Target, a DUF721 domain-containing protein from Thermosipho: MKKLGEVFKEVAIKNKLFRKLYVNTISKEEFSNMIGKPFNEYCEVTNFLNGTLFIECDDNIYVTELNFFKEKIREELNKKIGFKAINKVVIKHRR

Starting binder, a 120-residue nanobody (VHH): QVQLQESGGGLVQAGGSLRLSCAASGSTDSISTMGWYRQAPGKEREQVAGIPGEVITYYADSVKGRFTISRDNDTVYLQMNSLKPEDTAVYYCAAKVFRHGRRVIKITYWGQGTQVTVSS

The predicted pose of the binder on its target:
Amino acid sequence: MKKLGEVFKEVAIKNKLFRKLYVNTISKEEFSNMIGKPFNEYCEVTNFLNGTLFIECDDNIYVTELNFFKEKIREELNKKIGFKAINKVVIKHRR
Amino acid sequence: QVQLQESGGGLVQAGGSLRLSCAASGSTDSISTMGWYRQAPGKEREQVAGIPGEVITYYADSVKGRFTISRDNDTVYLQMNSLKPEDTAVYYCAAKVFRHGRRVIKITYWGQGTQVTVSS
Repeated sequence: MKKLGEVFKEVAIKNKLFRKLYVNTISKEEFSNMIGKPFNEYCEVTNFLNGTLFIECDDNIYVTELNFFKEKIREELNKKIGFKAINKVVIKHRR
Repeated sequence: QVQLQESGGGLVQAGGSLRLSCAASGSTDSISTMGWYRQAPGKEREQVAGIPGEVITYYADSVKGRFTISRDNDTVYLQMNSLKPEDTAVYYCAAKVFRHGRRVIKITYWGQGTQVTVSS
């Protein structure tokens, strides 16, 4: 019997709409956990579209700082997702 | 308001290893990112590695695969393996603090540095 998380992953691999929901849900939670303060208070995952994950921050200083880590963020999020869903991370100022 | 103390530098032969440590004291609750920079004689200071308060890490291309940054609360470490003469530099610990007033202000605190010398 497969674990529930494995079933969700299998569906996300095959279904584009469920993939968007699956990737967004996991990325929002896992980004906050992995990046820590103050980034998790002032930056958030806002969207996943066409392989691109969007992260928005309240200040350009946070955008600049997170840009140093965006490849590692992509790698770690894909590990939590369980397959290479995210091809690119874009970090931008919310305002 | 944050003080940083580096240790672990020294003289080592090419191919050897060193482990740097940096302990933060003072107002450490506000520290976000810690990291290591280096400055060779006649060159500009460059970032070597960085680690936010979580497990995410950054490495300069010149040290990837050879250096490993790690962090235990307010102490940051740099494990340096397969050292080369071009790694010779003063290594500085850095800690970043973000203050939220009308604007976000980034403040970087620096240690006094520790010499690493790699002989041929």

The site was mostly helical. Target residues Met34, Ile35, Phe39, Phe69 and Ile73 offered a nonpolar surface near the binder's CDR2, while Tyr42, Asp59, Ile61, Tyr62 and Glu65 faced CDR3. Residues are numbered sequentially along each chain, not by an antibody scheme. All structures and binding effects were computed, not measured. Each mutant was made from and compared with the best design so far, called the reference.

## Mutant 1: I56T/Y58T/V104T

In CDR2, binder Ile56 lay against target Met34, Ile35, Phe69, Lys72 and Glu76, and binder Tyr58 against Phe69. In CDR3, Val104 met target Asp59, Ile61 and Tyr62. Weaker binding was computed for I56T/Y58T/V104T. The complex could not be modelled reliably. The threonines probably offered too little nonpolar surface, although no single change could be blamed.

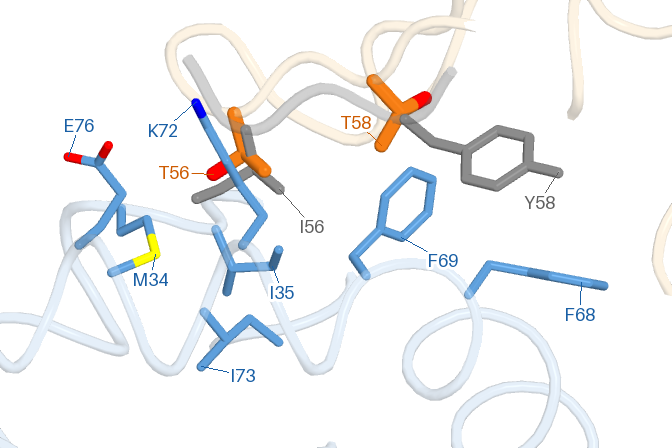
I56T and Y58T near target Met34, Ile35 and Phe69, with old side chains gray, new ones orange and target residues blue. Throughout, dashed lines are the polar contacts of just the one model drawn; the discussion ignores those that don't recur across predictions.

## Mutant 2: E54D

Binder Glu54, in CDR2, only grazed target Ile35 and Gly36. E54D made for an essentially unchanged binder in the prediction. The shorter Asp54 held no lasting contact, while binder Pro52 gained one with target Phe39. The glutamate side chain had probably contributed little.

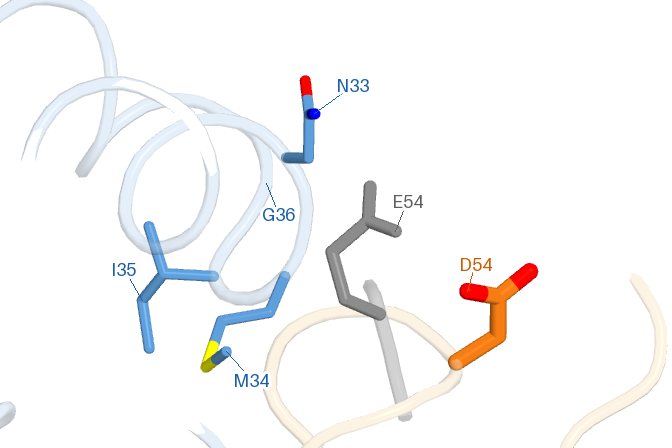
E54D beside target Ile35 and Gly36.

## Mutant 3: H100Y

Binder His100, in CDR3, rested against target Tyr42 and Tyr62 and hydrogen-bonded to the latter. All told, the H100Y variant was predicted to bind more weakly. No dependable pose emerged, so the cause was uncertain; a larger rigid ring may have fitted poorly beside the target tyrosines.

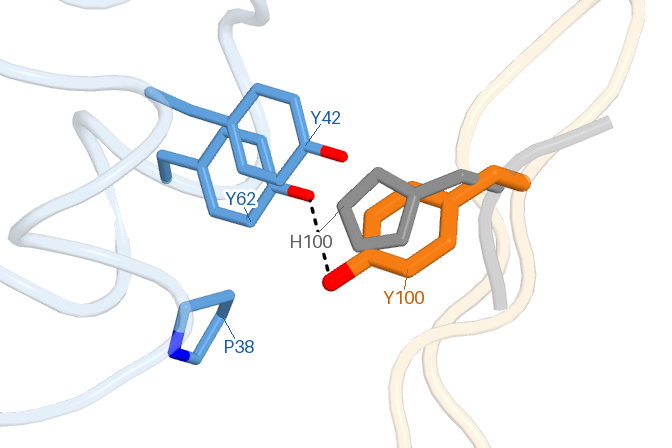
H100Y with target Pro38, Tyr42 and Tyr62.

## Mutant 4: K96G

Binder Lys96, in CDR3, formed a salt bridge with target Glu65. K96G appeared detrimental to predicted binding. Gly96 made no stable contact, and binder His100 no longer lay against target Tyr62. New contacts from binder Ser32, Glu54 and Lys106 evidently did not compensate. Besides removing the charge, glycine may have loosened the base of the loop.

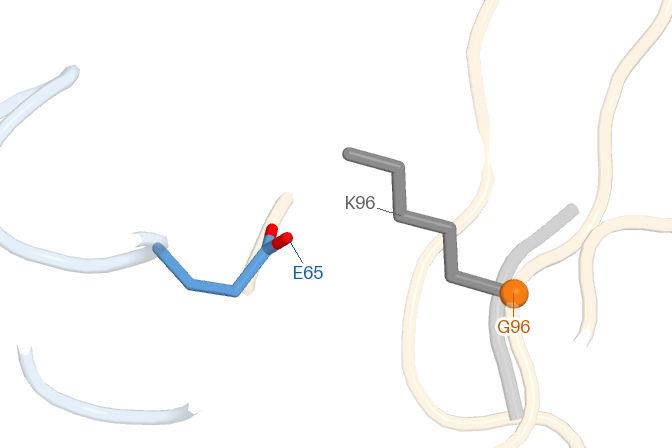
K96G opposite target Glu65.

## Mutant 5: H100R

H100R replaced the binder histidine that touched target Tyr42 and Tyr62. Tighter binding was computed, and this mutant became the reference. Arg100 kept the Tyr42 contact and the hydrogen bond to Tyr62, while binder Pro52 reached target Phe39 and binder Ile56 reached Ile73. A flexible polar side chain may have let the nanobody settle more closely at CDR2.

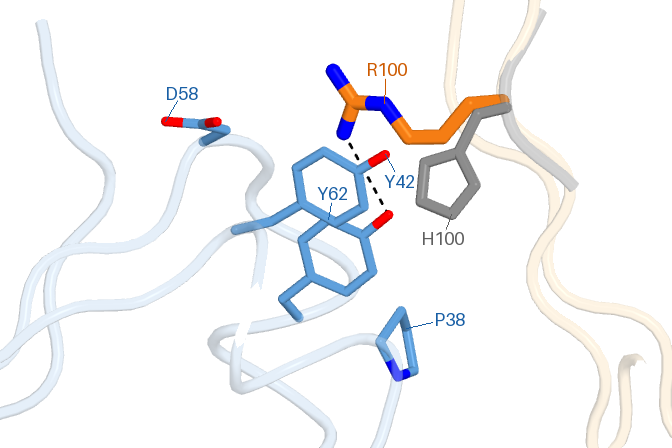
H100R among target Tyr42, Asp58 and Tyr62.

## Mutant 6: P52A

Binder Pro52, in CDR2, sat against target Phe39 and Phe69. P52A made for a much better predicted binder and was carried forward. Ala52 retained only Phe69, but binder Thr33, in CDR1, now met both phenylalanines. Removing the proline ring may have relaxed the backbone and allowed CDR1 to approach this aromatic patch.

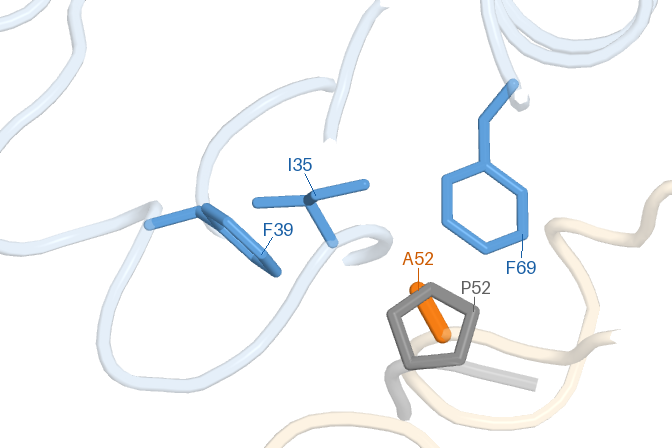
P52A with target Ile35, Phe39 and Phe69.

## Mutant 7: G53E

Binder Gly53, in CDR2, made slight contact with target Met34 and Ile35. Overall, the G53E variant was predicted to bind far more weakly. Its placement on the target was unreliable. There was probably no room for a charged side chain here, or the loop needed a backbone conformation that favors glycine.

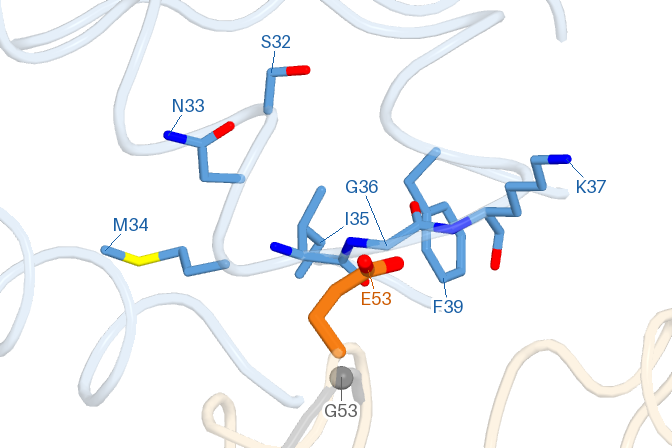
G53E, laid onto the earlier design's pose, near target Met34, Ile35 and Gly36.

## Mutant 8: I105T

Binder Ile105, in CDR3, only brushed target Ile61. I105T appeared inconsequential for predicted binding. Thr105 made the same marginal contact, suggesting that the position was too peripheral for added polarity to matter.

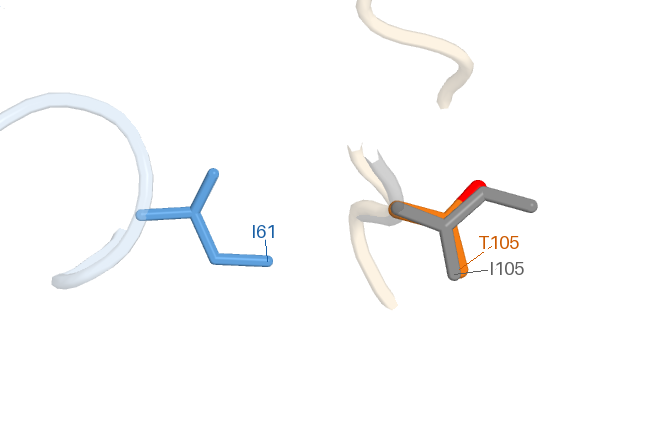
I105T beside target Ile61.

## Mutant 9: S32A/A52I/K96I

Binder Ser32, in CDR1, hydrogen-bonded to the backbone of target Lys37. Binder Ala52 touched target Phe69, and binder Lys96 lay against Glu65 in a salt bridge. Stronger binding was computed for S32A/A52I/K96I, which became the reference.

Ala32 nestled against target Pro38 and Phe39, and Ile52 spanned Ile35, Phe39 and Phe69. Ile96 scarcely reached Glu65. Binder Val55 gained contact with target Glu76, while binder Phe98 lost Pro38. Broader nonpolar burial plausibly outweighed the lost polar bonds, but the changes were not tested separately. The Lys96 salt bridge was evidently dispensable in this combination.

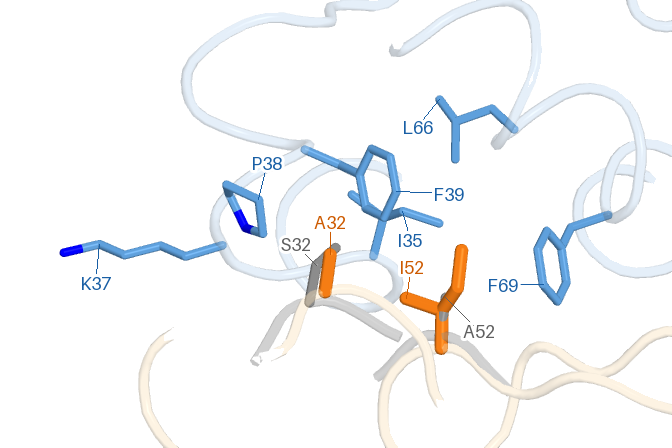
A52I and S32A with target Ile35, Pro38, Phe39 and Phe69.

## Mutant 10: I105F

Binder Ile105 still lay at the fringe of target Ile61. I105F left the binder about as good as the reference in the prediction. Phe105 also just skimmed Ile61, so the aromatic ring apparently found no further surface to bury.

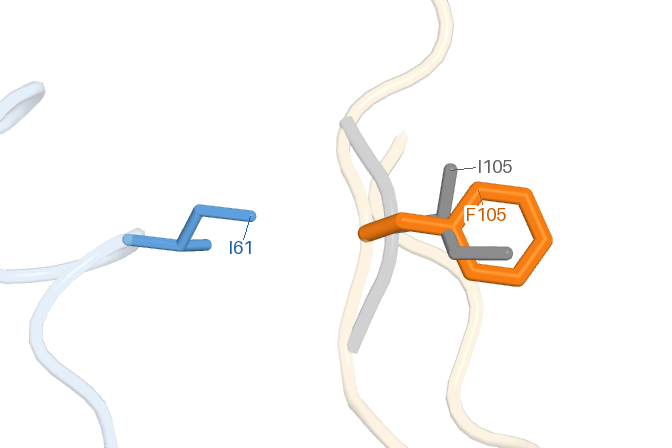
I105F next to target Ile61.

## Mutant 11: I56D

Binder Ile56 was now bedded among target Met34, Ile35, Phe69, Lys72, Ile73 and Glu76. On balance, the I56D variant was expected to bind more weakly. Asp56 kept only Met34, which binder Val55 also came to touch. A short carboxylate was probably ill suited to a largely nonpolar pocket bordered by the like-charged Glu76.

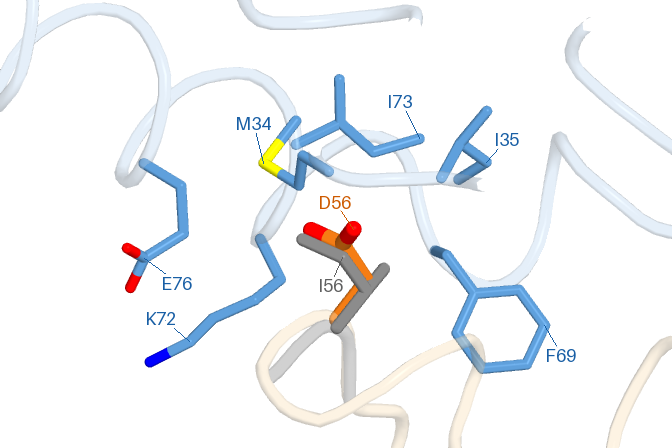
I56D amid target Met34, Ile35, Phe69 and Glu76.

## Mutant 12: A32S/I52L/I105V

Binder Ala32 contacted target Pro38 and Phe39, binder Ile52 covered Ile35, Phe39 and Phe69, and binder Ile105 grazed Ile61. A32S/I52L/I105V appeared detrimental to modelled binding. Ser32 lost Phe39, whereas Leu52 and Val105 kept their predecessors' partners. Binder Phe98 regained target Pro38, but binder Lys106 lost Ile61. Poorer coverage of Phe39 or the different branching of leucine could have been responsible.

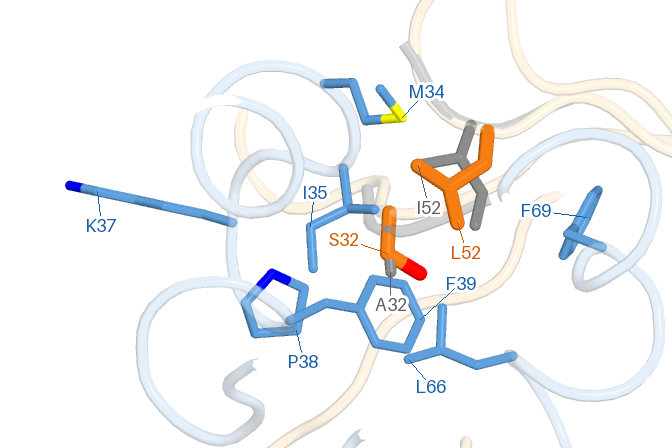
I52L and A32S near target Ile35, Pro38, Phe39 and Phe69.

## Mutant 13: R100S

Binder Arg100 leaned on target Tyr42 and hydrogen-bonded to Tyr62. Essentially unaltered binding was computed for R100S. Ser100 gave up those interactions and hydrogen-bonded to Tyr42 instead. Neither length nor positive charge therefore seemed necessary, and a polar side chain without a ring may have been enough.

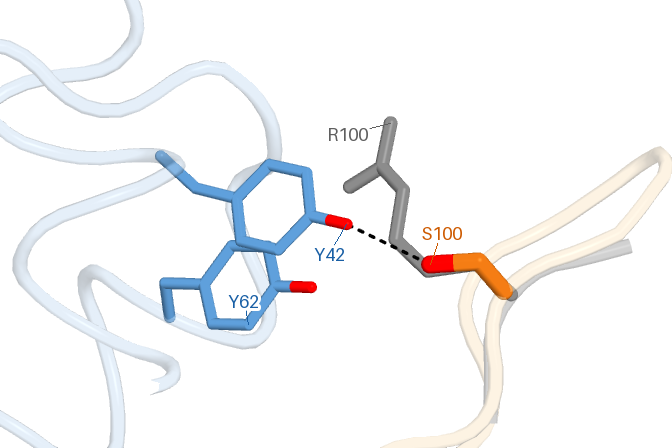
R100S with target Tyr42 and Tyr62.

## Mutant 14: I56R

I56R replaced the binder isoleucine that filled the pocket around target Ile35, Phe69 and Ile73. It made for a far worse predicted binder. Arg56 formed a salt bridge with target Glu76 and a hydrogen bond to the Met34 backbone, and still touched Lys72, but lost Ile35, Phe69 and Ile73. Binder Val55 also lost Glu76. The new polar bonds apparently could not replace the nonpolar packing.

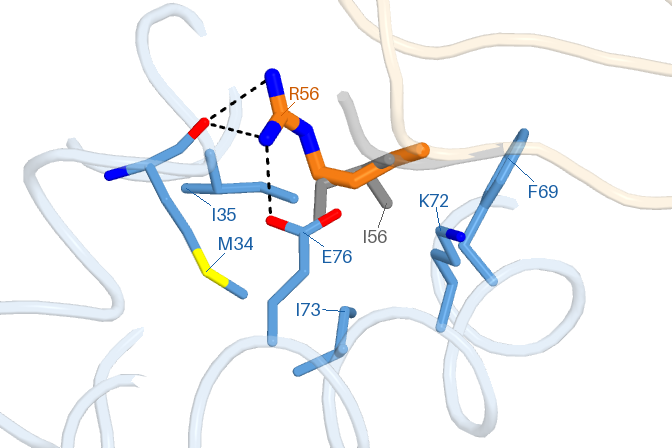
I56R among target Met34, Phe69, Lys72 and Glu76.

## Mutant 15: I52D/Y58R/V104F

Binder Ile52 contacted target Ile35, Phe39 and Phe69, binder Tyr58 lay against Phe68 and Phe69, and binder Val104 met Asp59, Ile61 and Tyr62. All told, the I52D/Y58R/V104F variant was predicted to bind much more weakly. No trustworthy complex was obtained. Charges facing the aromatic patch were a likely cause, though crowding by Phe104 could also have contributed.

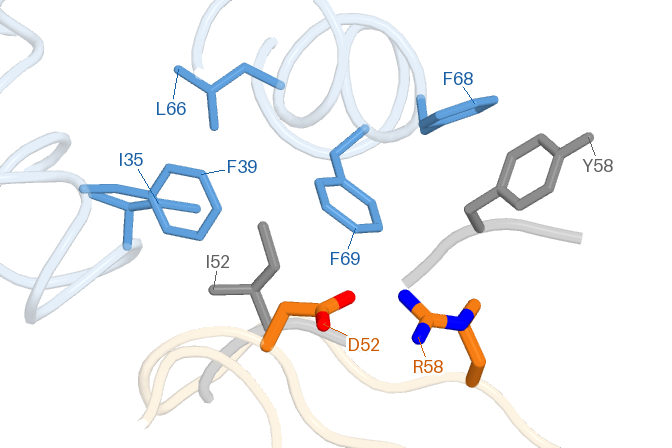
I52D and Y58R near target Ile35, Phe39, Phe68 and Phe69.

## Mutant 16: I56Y

Binder Ile56 touched target Phe69 along with Met34, Ile35, Lys72, Ile73 and Glu76. I56Y appeared unfavorable for predicted binding. Tyr56 kept all these partners except Phe69. Asp and Arg had also lost Phe69, suggesting that a compact, branched aliphatic side chain fitted this pocket best.

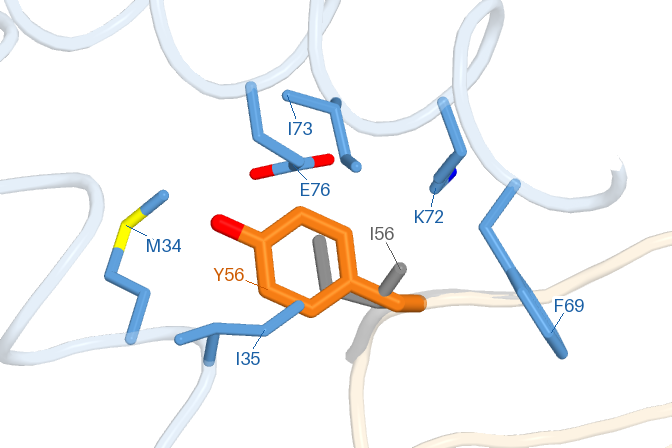
I56Y with target Met34, Ile35, Phe69 and Ile73.

## Mutant 17: V104I

Binder Val104 rested on target Asp59, Ile61 and Tyr62. Binding computed for V104I was about the same. Ile104 kept those partners, although binder Arg100 lost its hydrogen bond to Tyr62. The extra carbon seemed to be accommodated without net benefit.

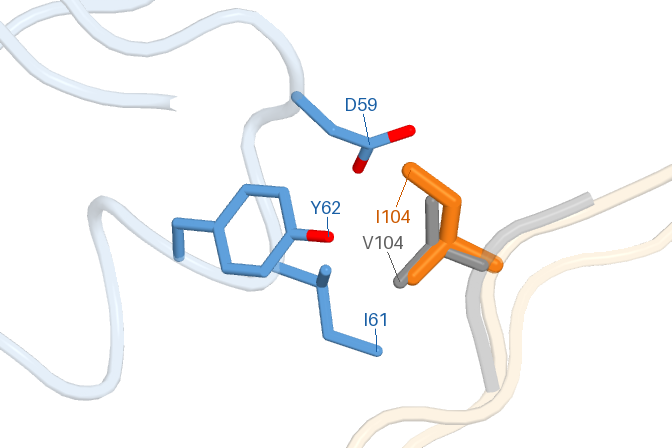
V104I beside target Asp59, Ile61 and Tyr62.

## Mutant 18: I105V

Binder Ile105 had only its glancing contact with target Ile61. I105V made for a practically unchanged binder in the model. Val105 touched Ile61 just as lightly. The predicted loss in mutant 12 thus probably arose from A32S, I52L or both.

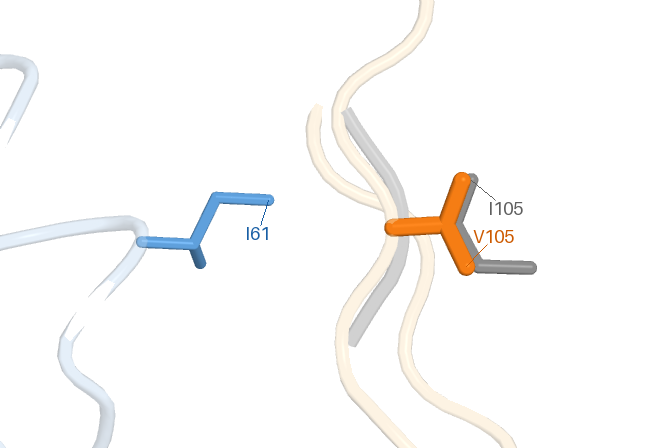
I105V adjacent to target Ile61.

## Final design and target preferences

The best design was mutant 9, which differed from the start by S32A/P52I/K96I/H100R. It was predicted to bind far better than the starting nanobody, with a confidently modelled interface.

Final sequence: QVQLQESGGGLVQAGGSLRLSCAASGSTDSIATMGWYRQAPGKEREQVAGIIGEVITYYADSVKGRFTISRDNDTVYLQMNSLKPEDTAVYYCAAIVFRRGRRVIKITYWGQGTQVTVSS

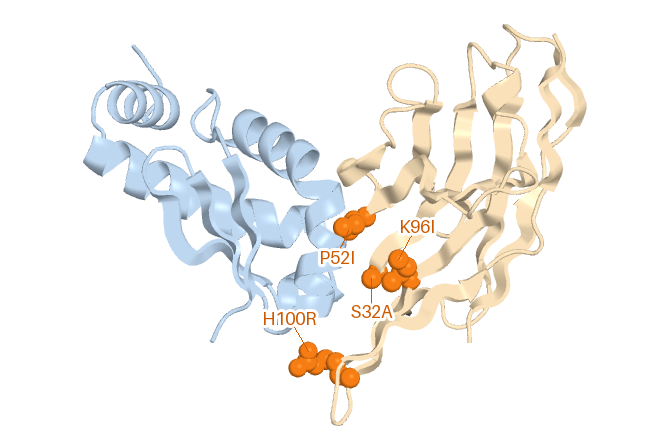
The whole final complex, with the target pale blue, the binder pale orange and side chains that differ from the start as orange spheres.

The predictions favored nonpolar coverage of target Ile35, Phe39 and Phe69. Binder position 56 needed isoleucine among the residues tried, and position 53 was better left as glycine. Position 52 did better without proline, and Ile52 with Ala32 formed the best combination seen. Binder Tyr58 covered target Phe68 and Phe69, while binder Thr33 touched Phe69 and hydrogen-bonded to Glu65.

In CDR3, binder Phe98 lay against target Phe39, Ile61, Tyr62 and Glu65, and binder Lys106 supplied a salt bridge to Glu65; neither was varied. The predictions favored a polar, ring-free residue such as Arg or Ser at position 100 and accepted Val or Ile at 104. Position 96 tolerated isoleucine in combination, position 54 accepted either acidic residue, and position 105 was indifferent to every change tried alone.

The predictions disfavored glycine at 96, tyrosine at 56 or 100, and above all charged side chains facing the nonpolar patch under CDR2, even when they formed a salt bridge.